# Reading an Interface: A Minibinder on an SDR Family Oxidoreductase

The surface covered here, on an SDR family oxidoreductase, is an exposed β-strand flanked by helices. A 67-residue minibinder lays its third strand alongside that strand and its helix against a neighbouring target helix. All structures and binding outcomes below come from computation, not experiment.

Target sequence: MTKAAINSLTRTIAIDFAPQIRCNAICPGFVRIANSEGDRTPDEVEKWIANIAKTYPLKRICSVEEIANVSLFLASDDSSYINGECIIVDGGRFVFDTHEF

Starting binder: PPESKLIIIYKLGNIIYVLDFDGNKVHITTIPILKKEETKEYFIEIVERYKEKFGEEYKIIQFDLDN

Predicted complex (target, then binder):
């Protein structure tokens, strides 16, 4: 499903089931998962991650824990007025990709 | 006072859904995975990390609706 379709679905749910239900989306960038490392030596993994990290403004890739922290924030009362939003969690990679050089 | 805390994590297509129930409030979070063929691997990892981080406080239930 595209980002536009996900945004549309998120907004529809957020409106149609308010106020008892809030609905938001998290759109992660590259996230390190265990199976992305299975075929490589430790040195190859470090080089591969370093090359990907160079393309990110924060110069590192995201962890699953960082995605989980955003999810908890959206579930908490600290975000009680956030509804129908798609939050890009990619360390600024999306803005970098659309930046004209 | 303690309240019911329940997380339901399910996978349908290339999207992982997290439903978070805390008392009368329901929060829905969607997590789209760009590569459809990797969605099951992300689902397994996300569920395990939620259980690791939140399993002491929340009851966590998982479904893979594509099976």
């Amino acid at each position: 499903m595209t980002k536009a379709a996900i945004n549309s679905l998120t907004r529809t749910i957020a409106i149609d089931f308010a106020p008892q239900i809030r609905c938001n989306a998290i759109c992660p960038g590259f996230v390190r998962i265990a199976n992305s490392e299975g075929d490589r030596t430790p040195d190859e993994v470090e080089k591969w991650i370093a090359n990907i990290a160079k393309t990110y403004p924060l110069k590192r890739i995201c962890s699953v824990e960082e995605i989980a922290n955003v999810s908890l924030f959206l579930a908490s009362d600290d975000s009680s007025y956030i509804n129908g939003e798609c939050i890009i969690v990619d360390g600024g990679r999306f803005v970098f990709d659309t930046h004209e050089f | 006072p303690p309240e019911s805390k329940l997380i339901i994590i399910y996978k349908l297509g290339n999207i992982i859904y997290v439903l978070d129930f805390d008392g009368n409030k329901v929060h829905i979070t969607t997590i789209p995975i760009l590569k459809k063929e990797e969605t099951k691997e992300y689902f397994i990892e996300i569920v395990e990390r939620y259980k690791e981080k939140f399993g002491e406080e929340y009851k966590i239930i998982q479904f893979d609706l594509d099976n």

Each step modifies the working design, the best so far. Changes always refer to the binder, and the residues they contact belong to the target.

## 1. Positions 14, 15 and 45

N14Q/I15Y/E45R replaces Asn14, which grazes Met1; Ile15, which rests on Met1 and Ile6; and Glu45, which brushes Ile33 and Val64. This binder is predicted to be a weaker hit than the working design. No reliable pose emerges, so the responsible change cannot be identified.

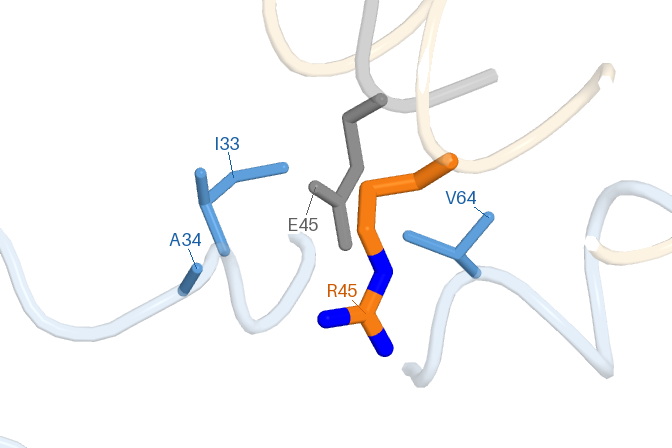
E45R near target Ile33, Ala34 and Val64, with the old side chain gray, the new one orange and target residues blue. Throughout, dashed lines are the polar contacts of just the one model drawn; the discussion ignores those that don't recur across predictions.

## 2. Positions 30 and 41

T30I/E41M alters Thr30, whose backbone pairs with Asn24 and Ile26, and Glu41, which hydrogen-bonds to Asn35. When it is introduced, predicted binding improves, and both changes are kept. Ile30 preserves the pairing and adds contact with Ile6, Leu9, Cys23 and Ala25, while Met41 only skims Ile33. Filling that nonpolar pocket is the likelier source of the gain.

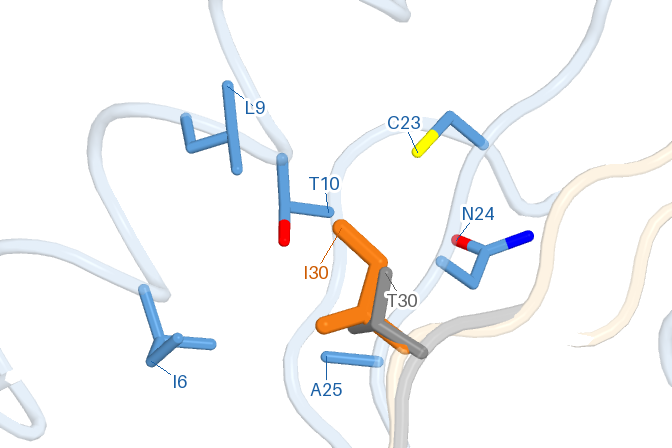
T30I among target Ile6, Leu9, Cys23 and Ala25.

## 3. Position 32

P32L replaces a proline lying against Ile6. Under this change, computed affinity falls sharply. The model cannot place the binder with confidence, leaving no contacts to explain the loss.

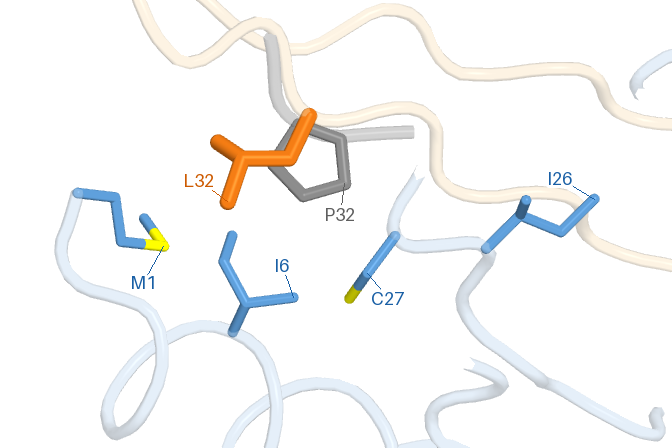
P32L, laid onto the earlier pose, near target Ile6, Ile26 and Cys27.

## 4. Positions 41 and 44

M41I/I44T changes Met41, in light contact with Ile33, and Ile44, which has no steady partner. The modelled complex is about as tight as before, and neither change is kept. Ile41 settles against Ile33 to little apparent effect, and Thr44 stays uninvolved.

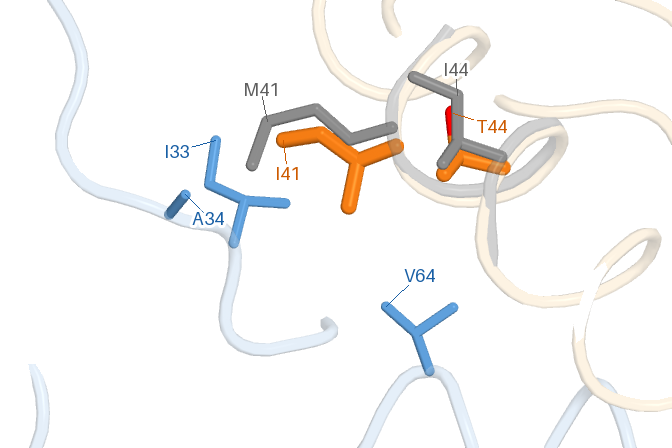
M41I/I44T near target Ile33, Ala34 and Val64, with the old binder laid onto the new pose.

## 5. Positions 32, 34 and 41

P32L/L34K/M41E alters Pro32, beside Ile6; Leu34, without a steady partner; and Met41, at the edge of Ile33. Relative to the working design, it strengthens the predicted association and is adopted. Leu32 reaches Lys3, Ile6 and Cys27 and forms a backbone hydrogen bond with Ile26, plausibly using the amide hydrogen that proline lacks. The restored Glu41 bonds to the backbone of Ala34, while Lys34 finds no steady contact. P32L alone fared badly, so its effect evidently depends on its companions.

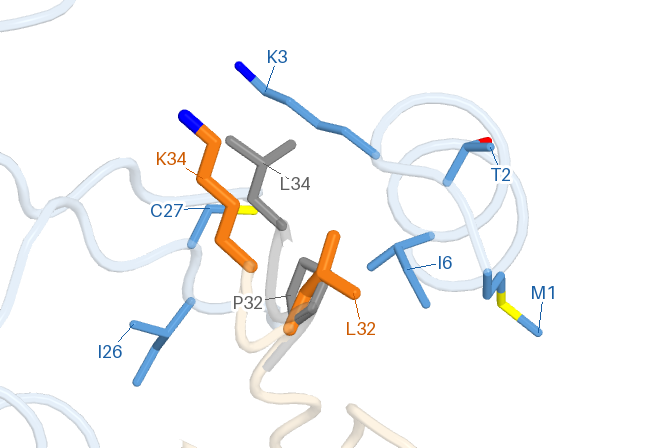
P32L/L34K near target Lys3, Ile6, Ile26 and Cys27.

## 6. Positions 20, 31 and 42

D20P/I31Y/Y42F changes Asp20, grazing Ala75; Ile31, against Ile26 and Pro28; and Tyr42, among Pro28, Val31, Val64 and Ile67. Per the model, it probably impairs recognition severely, and no dependable pose results. Proline may disrupt the binder's second strand, or Tyr31 may crowd the interface.

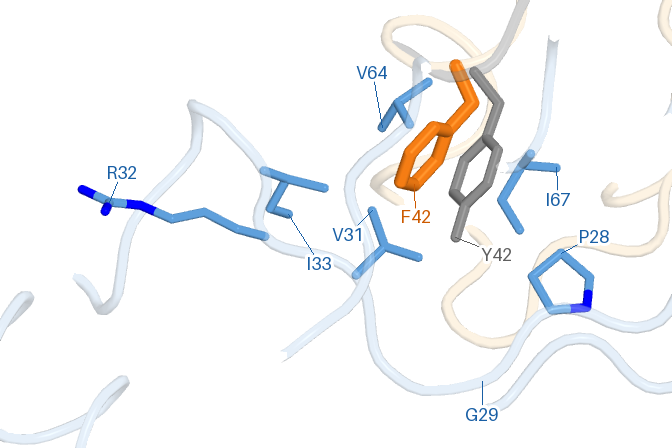
Y42F, laid onto the earlier pose, near target Pro28, Val31, Val64 and Ile67.

## 7. Positions 29 and 54

T29I/F54Y replaces Thr29, touching Ile26, and Phe54, touching Leu72. The variant is predicted to be a weaker hit. Ile29 extends to Leu74 and Ala75, and Tyr54 retains Leu72, so the contacts do not explain the decline.

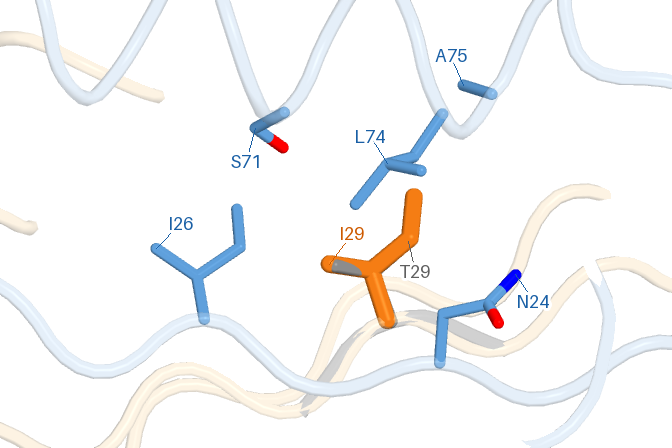
T29I near target Ile26, Ser71, Leu74 and Ala75.

## 8. Positions 15, 42 and 54

I15V/Y42I/F54Y alters Ile15, against Met1; Tyr42, among Pro28, Val31, Val64 and Ile67; and Phe54, against Leu72. With these introduced, modelled binding improves, and all carry forward. Val15 meets Met1 and Ile6, Ile42 meets Val31 and Ile33, and Tyr54 stays on Leu72. Binder Thr29 gains a hydrogen bond to Ser71, while binder Arg49 loses its salt bridge to Glu65. Smaller side chains may let the binder reseat, though no change can be credited alone.

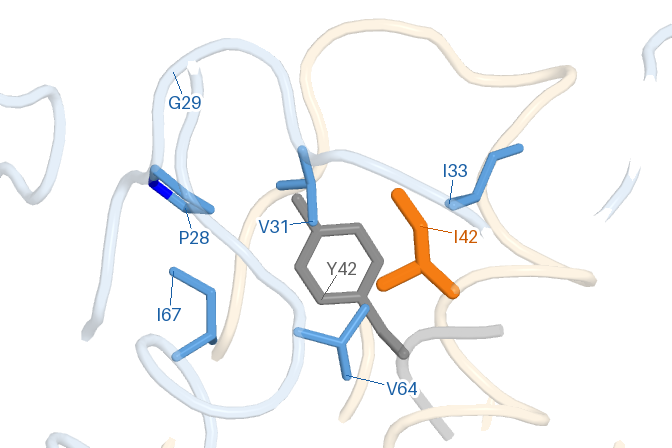
Y42I near target Val31, Ile33, Val64 and Ile67.

## 9. Positions 26 and 46

V26E/I46L changes Val26, which touches Ile21 and pairs with the backbone of Gln20 and Arg22, and Ile46, which touches Val64. Predicted affinity drops steeply, and the pose becomes uncertain. Glutamate suits both a strand and a nonpolar neighbour less well than valine, but Leu46 may share the blame.

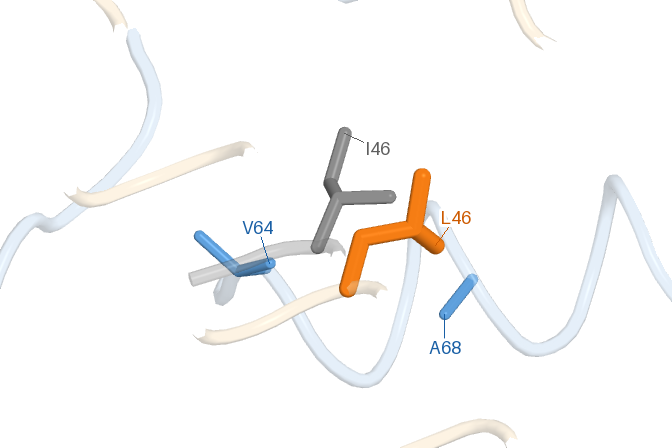
I46L, laid onto the earlier pose, near target Val64 and Ala68.

## 10. Position 50

Y50F removes the hydroxyl from a tyrosine that contacts Ala68 and Leu72 and hydrogen-bonds to Ser71. The computed complex is tighter, and this becomes the working design. Phe50 nestles against Ser71, Leu72 and Ala75. Elsewhere, binder Ile33 gains contact with Pro28 and binder Glu38 bonds to the backbone of Val31, while Val15 lets go of the target. This largely nonpolar site seems to prefer a plain ring, even at the cost of a hydrogen bond.

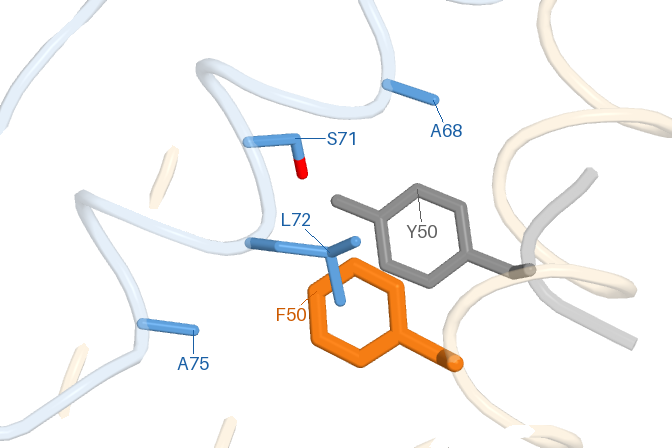
Y50F among target Ala68, Ser71, Leu72 and Ala75.

## 11. Positions 49 and 54

R49N/Y54F replaces Arg49, which spans Ala68 and Leu72 and hydrogen-bonds to Asn69, and Tyr54, beside Leu72. The pair weakens the predicted association. Phe54 keeps its partner, but Asn49 reaches only Glu65 and Ala68, and the contacts just gained by binder Ile33 and Glu38 disappear. Losing arginine's reach is a plausible cause.

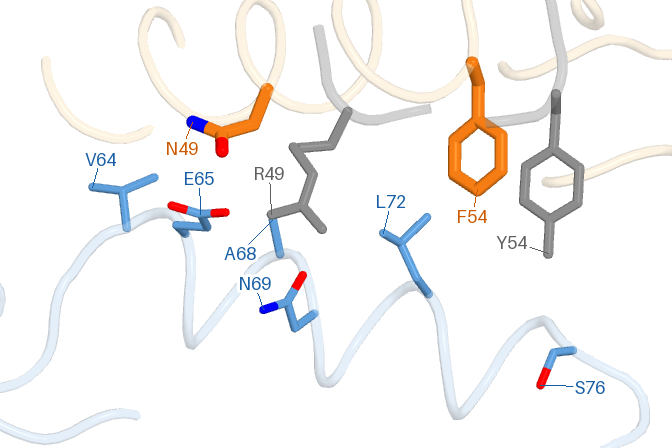
R49N/Y54F near target Glu65, Ala68, Asn69 and Leu72.

## 12. Position 45

E45M changes a glutamate that lies against Val64 and the like-charged Glu65. Per the model, recognition is probably unaffected, and Glu45 stays. Methionine keeps the same neighbours without the charge, suggesting that the repulsion costs little.

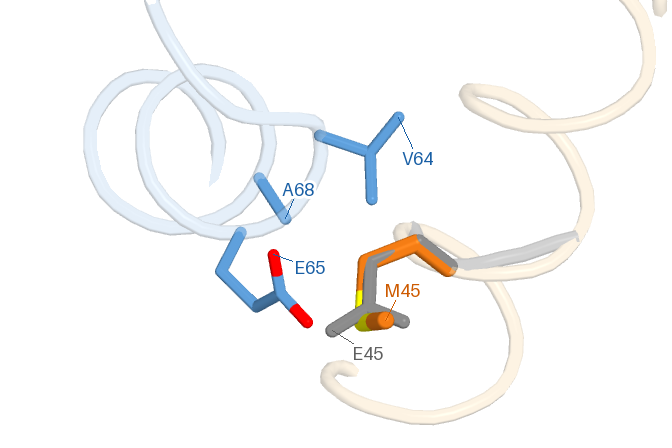
E45M beside target Val64 and Glu65.

## 13. Positions 20 and 27

D20V/H27V alters Asp20, grazing Ala75, and His27, which hydrogen-bonds to Arg22 and the backbone of Ala75. This binder is a stronger predicted hit and is adopted. Val27 rests on Arg22 and Ala75, Val20 remains marginal, and binder Thr29 now reaches Leu74. Valine's preference for strands and its nonpolar contact may outweigh the lost bonds.

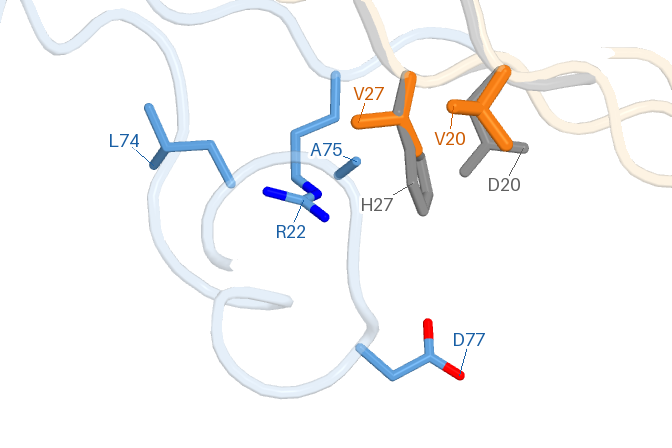
D20V/H27V near target Arg22, Leu74, Ala75 and Asp77.

## 14. Positions 33 and 45

I33V/E45M changes binder Ile33, against Pro28, and Glu45, against Val64 and Glu65. Predicted binding holds steady, so the working design stands. Val33 loses Pro28 and Met45 behaves as before, implying that the Pro28 contact contributes little.

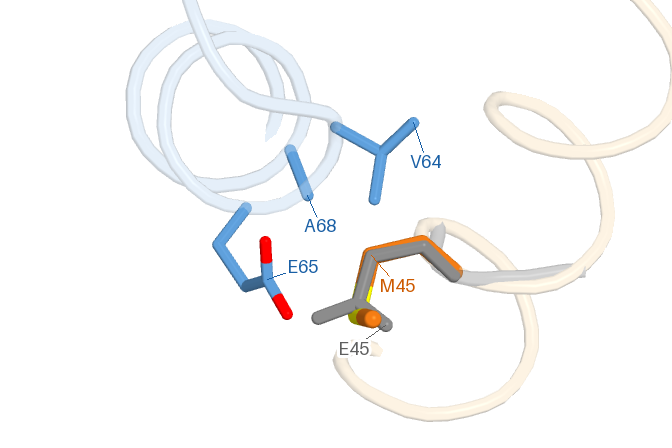
E45M near target Val64, Glu65 and Ala68.

## 15. Positions 25 and 50

K25L/F50E replaces Lys25, brushing Gln20 and Asp77, and Phe50, against Ser71, Leu72 and Ala75. Computed affinity goes far down. The binder shifts to a different pose, where Leu25 has no steady partner and Glu50 merely skims Leu9. The cost of burying a charge at the ring's former site probably contributes.

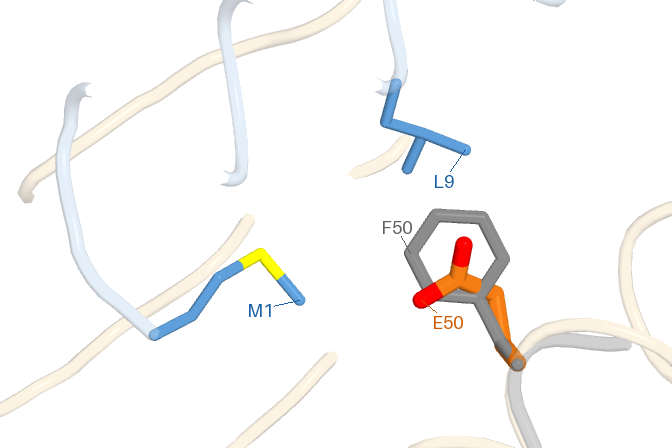
F50E near target Met1 and Leu9, with the old binder laid onto the new pose.

## 16. Positions 17, 31 and 53

Y17M/I31V/K53A changes Tyr17, grazing Met1; Ile31, against Ile26 and Pro28; and Lys53, against Leu72. The modelled complex is essentially no tighter or weaker, and the changes are set aside. Val31 keeps both partners, while Met17 and Ala53 withdraw from contacts that appear dispensable.

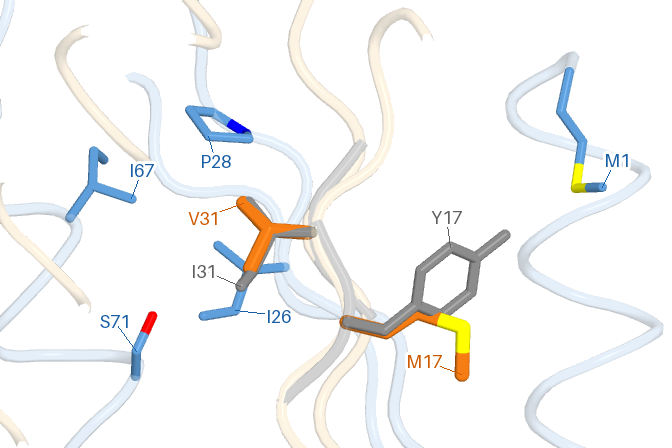
Y17M/I31V near target Met1, Ile26 and Pro28.

## 17. Positions 20 and 32

V20I/L32N alters Val20, at the edge of Ala75, and Leu32, against Lys3, Ile6 and Cys27. It leaves the predicted association about the same and is not retained. Ile20 meets Ala75 more fully. Asn32 keeps Ile6 and the backbone bond to Ile26, which may matter more than the lost side-chain contacts.

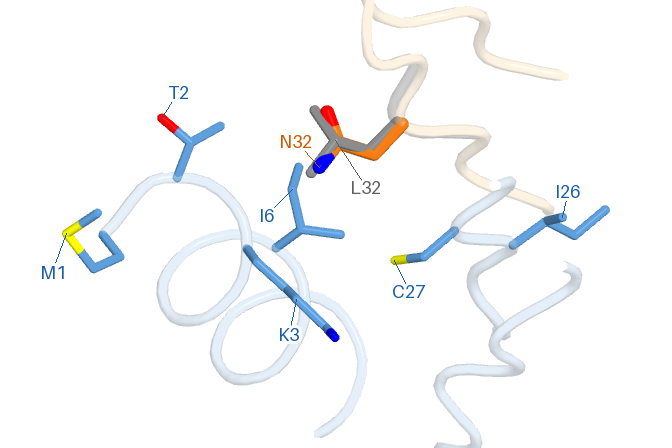
L32N near target Lys3, Ile6, Ile26 and Cys27.

## 18. Positions 28, 30 and 32

I28Y/I30L/L32I changes Ile28, against Ile21 and Cys23; Ile30, in its pocket; and Leu32, against Lys3, Ile6 and Cys27. Per the model, it probably impairs recognition greatly. Backbone pairing survives, but Tyr28 trades Ile21 for Ile13, Leu30 touches only Ala25, and Ile32 loses Lys3. Side-chain shape seems to matter here beyond hydrophobicity.

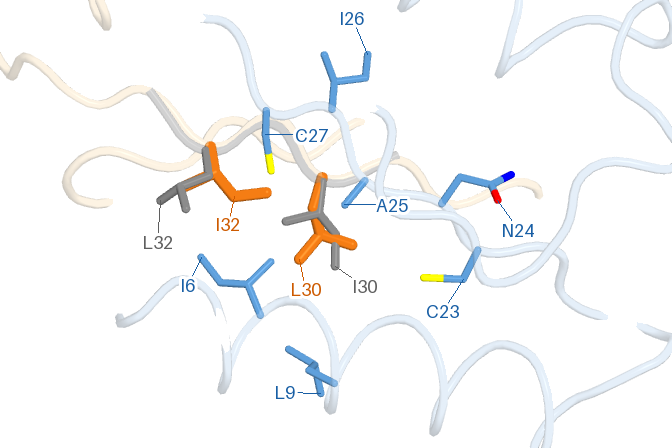
I30L/L32I near target Ile6, Leu9, Cys23, Ala25 and Cys27.

## 19. Position 32

L32F puts a ring in place of the leucine touching Lys3, Ile6 and Cys27. The variant is a comparable predicted hit, and Leu32 stays. Phe32 exchanges Cys27 for Met1 and Thr2 while preserving the backbone bond, suggesting room for varied side chains.

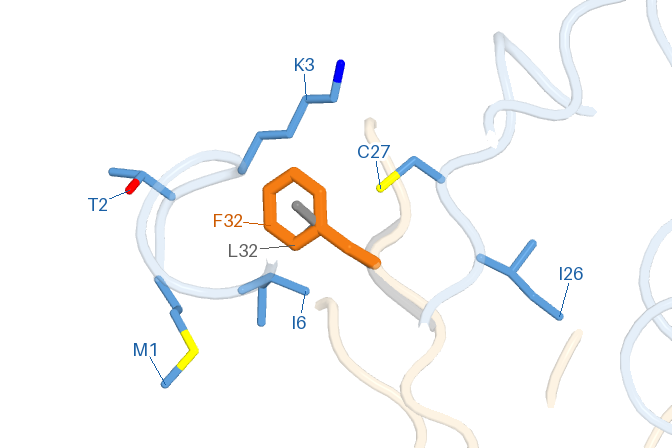
L32F near target Met1, Thr2, Lys3 and Ile6.

## What the target favors

The best design comes from step 13 and carries I15V/D20V/H27V/T30I/P32L/L34K/Y42I/Y50F/F54Y. It is predicted to bind far better than the starting design, with a confidently modelled interface.

Final binder: PPESKLIIIYKLGNVIYVLVFDGNKVVITIILIKKKEETKEIFIEIVERFKEKYGEEYKIIQFDLDN

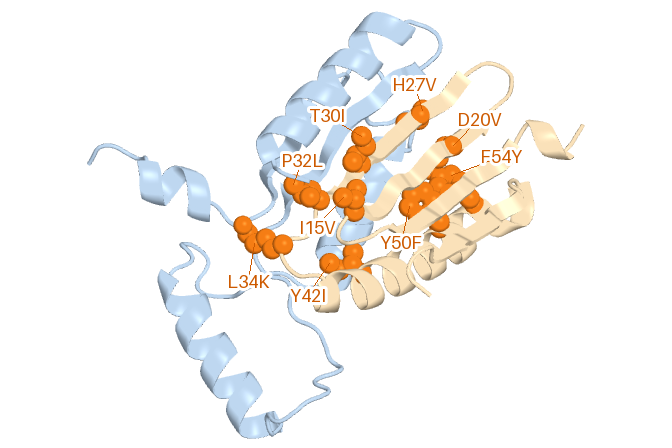
The final complex, with the target pale blue, the binder pale orange and side chains that differ from the start as orange spheres.

The predictions favor a binder strand paired through positions 26, 28, 30 and 32 with the target backbone from Gln20 to Ile26. Compact, β-branched side chains suit positions 26 to 31, notably Ile30 in the pocket lined by Ile6, Leu9, Cys23 and Ala25. In the later designs, position 32 accepts leucine, asparagine or phenylalanine, each preserving the backbone bond.

Along the binder helix, the predictions favor a plain aromatic ring at 50, against target Ser71, Leu72 and Ala75. With less certainty, they favor isoleucine at 42, against Val31, Val64 and Ile67, and arginine at 49, reaching Asn69. Positions 45 and 53 appear tolerant.

The changes to avoid are negative charge at 26 or 50, bulky rings at 28 or 31, leucine at 30 and proline at 20. Each appears only in a combination predicted to bind far worse, so the individual blame remains an inference.